Q: The target is the DoxX protein from Sphingobacteriaceae: MEQNQSNSKASLWTGGILKGLVSTFLLFDALMKVIKHQRSIEGTEQLGLNESSVQPLGIYLLLATLLYIVPRTTVIGGLFLTAYLGGAAAITYSANINGHSFIFPIVFAIVMWMAEYLRNVKIRTSLPIIK

The starting antibody Fv, numbered sequentially along its heavy (HC) and light (LC) chains, is: VH: QVQLQESGAELVRPGASVKLSCKASGYTFTYYSFNWVKQRPGQGLEWIGNIYYFDGETNYNQKFKDKATLTVDKSSNTAYIQLSSPTSEDSAVYYCTRSRGAHDYWGQGTTLTVSA VL: DIQLTQSPALMSASPGEKVTMTCSASSSVAYMYWYQQKPRSSPKPWIYLTSYLNSGVPARFSGSGSGTSYSLTISSMEAEDAATYYCQQKFLGRWTFGGGTKLELK

A: Every structure and outcome here is a computed prediction, with no lab measurement behind it.

Q: Does HC R100H + LC L49F + LC K90N bring about stronger binding than the starting design's?

A: Yes, stronger binding is predicted, and this becomes the baseline. LC Leu49 only grazes the target, whereas Phe49 lies against target Glu45, Gly48, Leu49 and Asn50, a patch that may suit a broad ring. HC Arg100 hydrogen-bonds to the backbone of target Ile35 and Lys36; His100 keeps the Lys36 bond and rests on target Ile41. LC Asn90 forms a backbone hydrogen bond to target Gln46, which Lys90 hardly reaches.

Elsewhere, LC Tyr33 gains a bond to target Glu45, LC Tyr31 loses one to target Gly48, and HC Tyr52 and Phe54 leave target His37. No single mutation can take the credit.

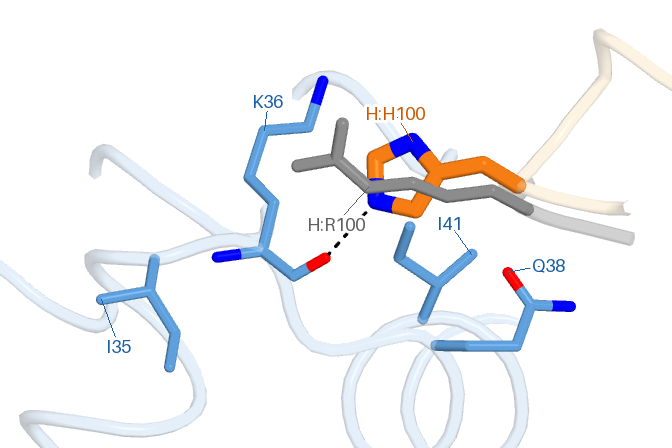
HC R100H beside target Ile35, Lys36, Gln38 and Ile41, with the old side chain gray, the new one orange and target residues blue. These views use one predicted model apiece and draw its polar contacts as dashes; only those that persist from model to model count as bonds in the text.

Q: Before I order HC Y52D + LC Y31K, does it hurt binding?

A: Yes, predicted binding suffers badly. In the baseline, HC Tyr52 lies against target Gln38, Arg39 and Glu42 and hydrogen-bonds to that glutamate. LC Tyr31 rests on target Glu45 and bonds to target Gln46. With both rings gone, the antibody cannot be placed reliably, so its new contacts are unknown.

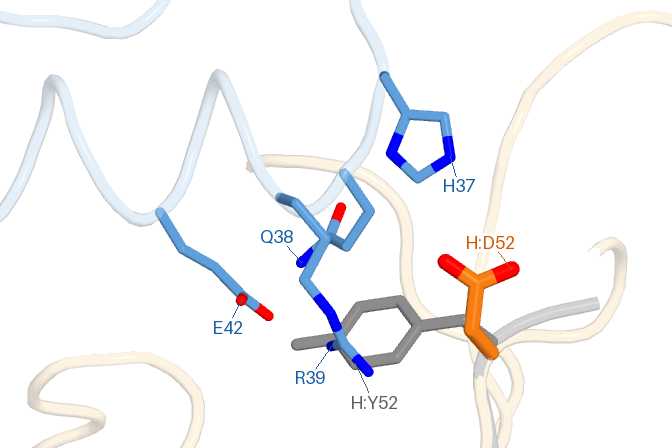
HC Y52D with target His37, Gln38, Arg39 and Glu42.

Q: Is binding increased, decreased or unchanged by HC Y52G + HC D55E?

A: Sharply decreased, in the prediction. Glycine removes the HC Tyr52 side chain altogether, while glutamate keeps the charge of HC Asp55, a salt-bridge partner of target Arg39, but adds length. No dependable binding mode emerges. The missing ring seems the likelier cause, though this trial cannot separate the two.

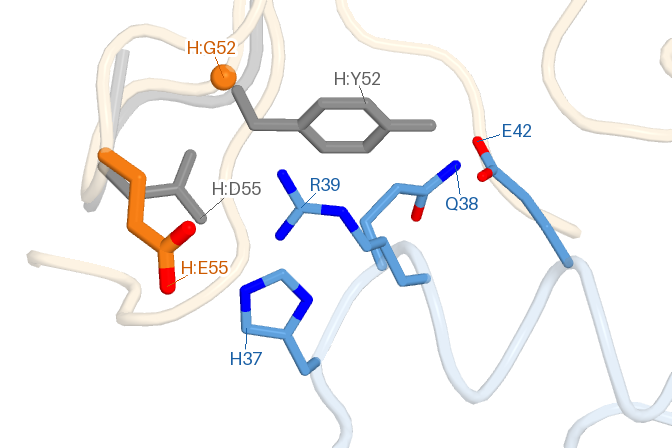
HC Y52G + HC D55E laid onto the baseline pose, with target His37, Gln38, Arg39 and Glu42.

Q: Is HC Y52D alone an improvement over the baseline?

A: No, it's predicted to be a large step backward. This mutation is enough to leave the pose uncertain. Aspartate is probably too small to cover target Gln38, Arg39 and Glu42 as tyrosine does, and it would put a negative charge near Glu42 in place of a hydrogen-bond donor.

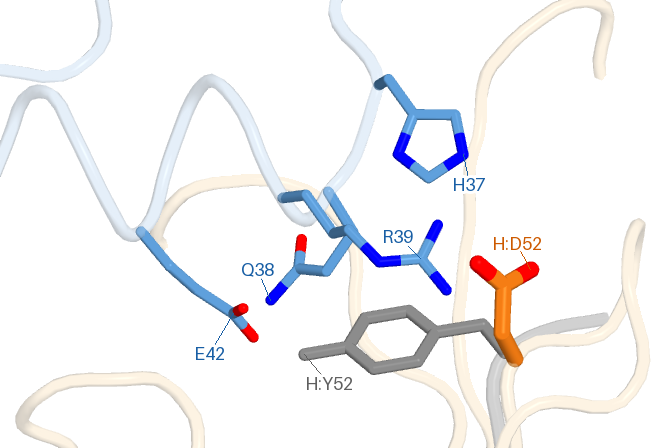
HC Y52D laid onto the baseline pose, with target His37, Gln38, Arg39 and Glu42.

Q: Does HC Y52D + LC Y31N + LC L92N strengthen binding?

A: No, modelled binding weakens greatly. The asparagines replace LC Tyr31 and Leu92, larger side chains that cover target Glu45 and Gln46 respectively, and there is no trustworthy structure to inspect. Since HC Y52D is so damaging alone, the trial says little about the LC mutations except that they don't rescue it.

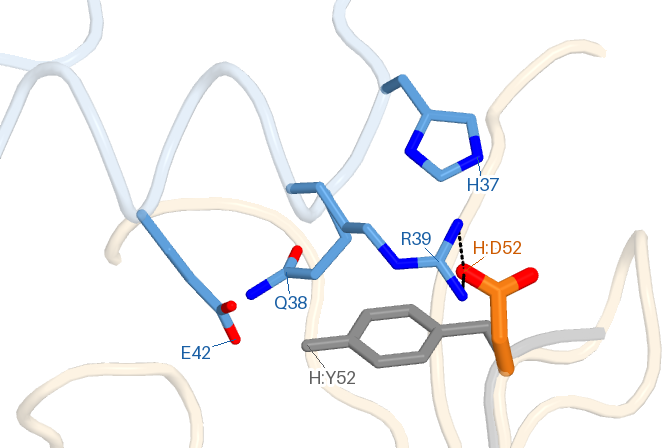
HC Y52D near target His37, Gln38, Arg39 and Glu42.

Q: Before LC L92F goes on my order sheet, does it harm binding?

A: No, it's predicted to be essentially neutral. LC Leu92 touches target Gln46, and Phe92 also reaches target Gly43 and Ile97. However, neighbouring LC Phe91 loses its contact with Gln46, so gain and loss may cancel. The baseline keeps leucine.

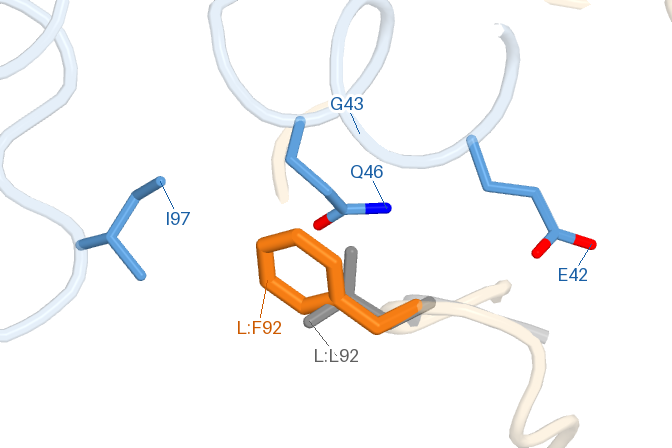
LC L92F with target Glu42, Gly43, Gln46 and Ile97.

Q: How would you classify the effect of HC D55T + LC A30P + LC Y31H?

A: Computed binding is decreased. HC Thr55 gives up aspartate's salt bridge to target Arg39 and only brushes target His37. LC Pro30 sits against target Gln46 as alanine does, but LC His31 lacks tyrosine's bond to Gln46 and scarcely meets target Glu45. LC Phe49 also slips off target Gly48 and Leu49, and LC Leu92 off Gln46. Both lost charge pairing and looser packing could contribute.

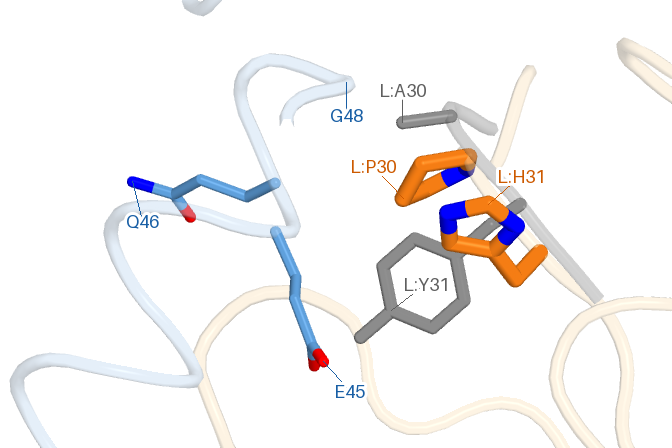
LC A30P + LC Y31H with target Glu45, Gln46 and Gly48.

Q: Does HC G101S + LC F49L improve on the baseline?

A: No, the prediction is a step backward. HC Ser101 keeps glycine's backbone bond to target Gln38 and adds packing and a hydrogen bond with target Glu51, but HC Ala102 loses its own bond to Glu51. LC Leu49 retains only a faint touch on target Glu45 from phenylalanine's broad footprint. HC Tyr52 and Phe54 return to target His37, and LC Tyr31 bonds to target Gly48 again, apparently without making up the difference.

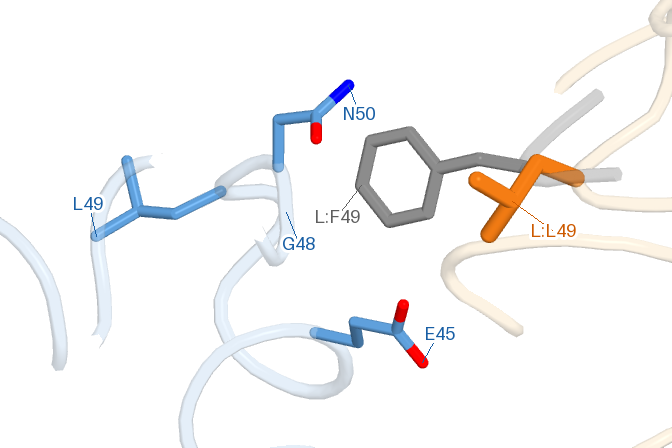
LC F49L with target Glu45, Gly48, Leu49 and Asn50.

Q: Does stronger binding result from LC Y31N + LC F49H?

A: No, binding is expected to weaken. LC Asn31 has no lasting contact where tyrosine engages target Glu45 and Gln46. LC His49 merely skims target Glu45 and Glu51, giving up phenylalanine's packing, and LC Tyr33 loses its bond to Glu45. HC Phe54 regains target His37, but the smaller LC side chains seem to cover their patch poorly.

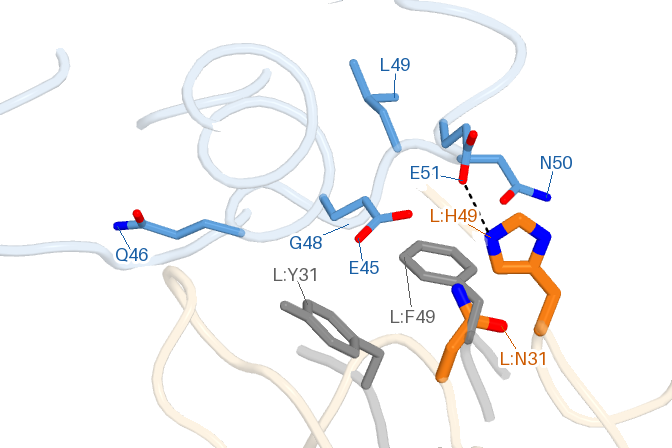
LC Y31N + LC F49H with target Glu45, Gln46 and Gly48 through Glu51.

Q: If I order HC Y52A + LC Y52L + LC F91H, should I expect binding to suffer?

A: Yes, severely, according to the prediction. The mutations remove the HC Tyr52 ring, alter LC Tyr52, which only grazes target Asn50, and put a more polar ring where LC Phe91 meets target Gln46. No reliable pose results. That fits a dependence on HC Tyr52, without clearing the other two mutations.

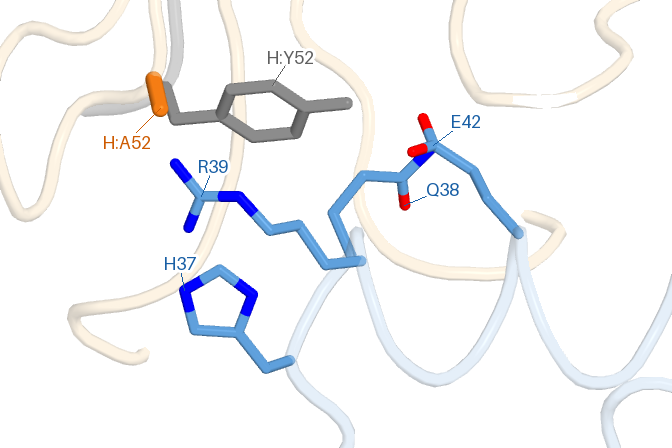
HC Y52A laid onto the baseline pose, with target His37, Gln38, Arg39 and Glu42.

Q: Classify HC F54D + HC S99K: is binding increased, decreased or unchanged?

A: Predicted binding is increased, and both mutations join the baseline. HC Phe54 has no stable contact, whereas Asp54 sits against target His37 and hydrogen-bonds to it, a natural pairing of carboxylate and imidazole. HC Lys99, like serine, hardly touches target Gln38. The contacts point to Asp54, but no trial isolates it.

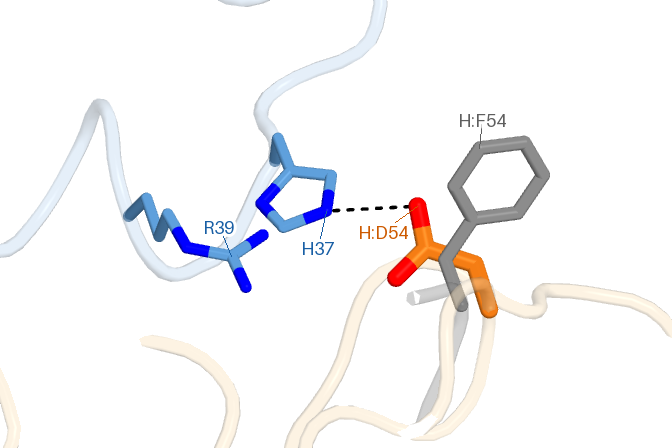
HC F54D with target His37 and Arg39.

Q: Is HC Y52E + HC E57F an improvement over this new baseline?

A: No, it's a major setback for modelled binding, with no convincing placement on the target. HC Phe57 cannot form glutamate's salt bridge to target Arg39, and HC Glu52 trades the tyrosine ring for a charge that may repel target Glu42.

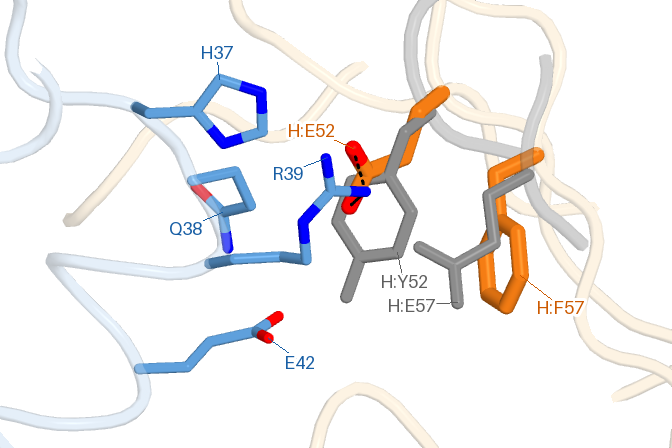
HC Y52E + HC E57F with target His37, Gln38, Arg39 and Glu42.

Q: Does LC Y48P + LC F49L give stronger binding?

A: No; predicted binding roughly matches the baseline, which stays as it is. LC Tyr48, a framework residue, brushes target Asn50, while Pro48 makes no persistent contact. LC Leu49 reduces phenylalanine's packing to glancing contacts with target Glu45 and Asn50, and LC Tyr31 and Asn90 lose their bonds to target Gln46. The contacts don't explain why these losses cost so little.

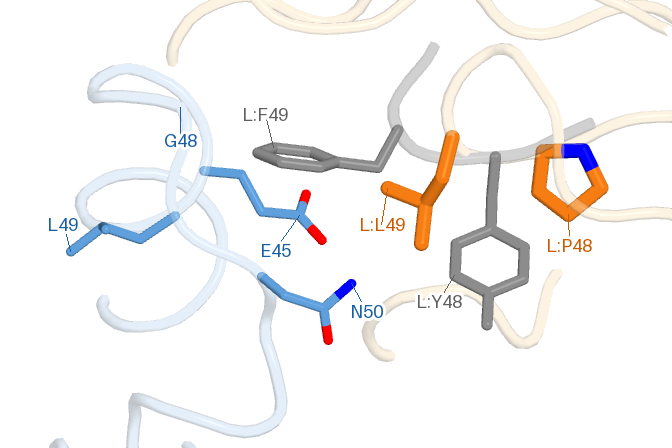
LC Y48P + LC F49L with target Glu45, Gly48, Leu49 and Asn50.

Q: Before I add LC F49Y to the order, does it hurt binding?

A: No, it's actually predicted to help, and it is carried forward. LC Tyr49 still lies against target Glu45 and Asn50, though no longer Gly48 and Leu49, and it hydrogen-bonds to Glu45 and the backbone of target Glu51. The added hydroxyl plausibly suits this polar patch. LC Tyr31 shifts from target Gln46 to bond with the backbone of target Gly48 and Leu49, while LC Tyr33 loses its bond to Glu45.

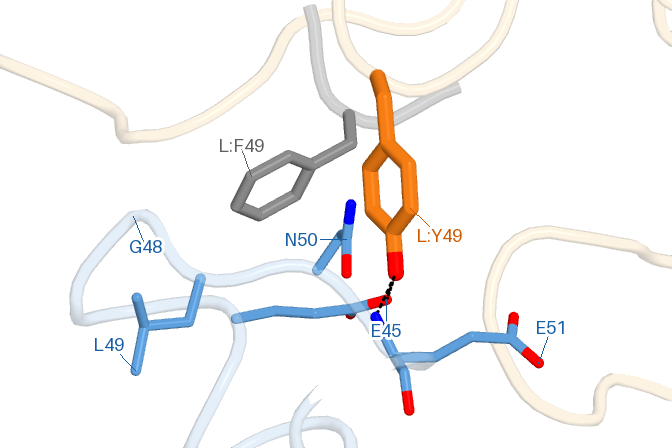
LC F49Y with target Glu45, Gly48, Leu49, Asn50 and Glu51.

Q: Which design is best overall?

A: The one carrying HC F54D + HC S99K + HC R100H + LC L49Y + LC K90N. It is predicted to bind far better than the start, with moderate confidence in the modelled interface. Its sequence is: VH: QVQLQESGAELVRPGASVKLSCKASGYTFTYYSFNWVKQRPGQGLEWIGNIYYDDGETNYNQKFKDKATLTVDKSSNTAYIQLSSPTSEDSAVYYCTRKHGAHDYWGQGTTLTVSA VL: DIQLTQSPALMSASPGEKVTMTCSASSSVAYMYWYQQKPRSSPKPWIYYTSYLNSGVPARFSGSGSGTSYSLTISSMEAEDAATYYCQQNFLGRWTFGGGTKLELK

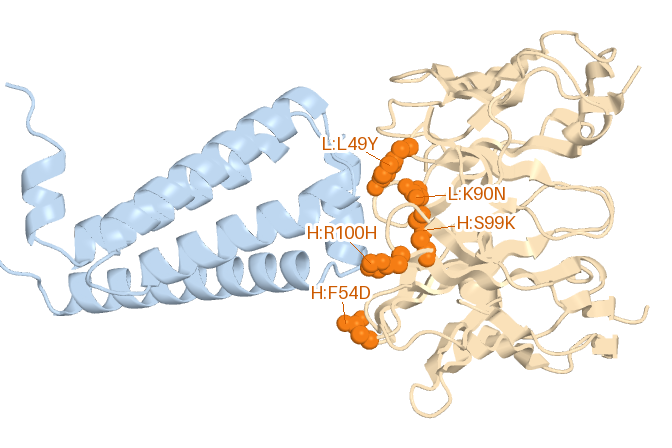
The whole final complex, with the target pale blue, the binder pale orange and side chains that differ from the start as orange spheres.

Q: What does this target want from a binder?

A: Above all, the predictions favor tyrosine at HC 52, covering target Gln38, Arg39 and Glu42. Around it they favor acids: HC Asp55 and Glu57 for target Arg39, and probably HC Asp54 for target His37. HC Tyr31 and Gly101 hold target Gln38 through their backbones, HC Ala102 does likewise for target Glu51, and HC His100 meets target Lys36 and Ile41.

Along target Glu45 to Glu51, they favor tyrosines at LC 31 and 49, which both pack and hydrogen-bond to the target backbone, although leucine at LC 49 is tolerated in one combination. Nonpolar LC Ala30, Phe91 and Leu92 surround target Gln46, with no evident gain from a larger ring at LC 92.

They argue against small or acidic residues at HC 52 and, less certainly because those mutations come in groups, against replacing LC Tyr31 or removing the acids that pair with target Arg39.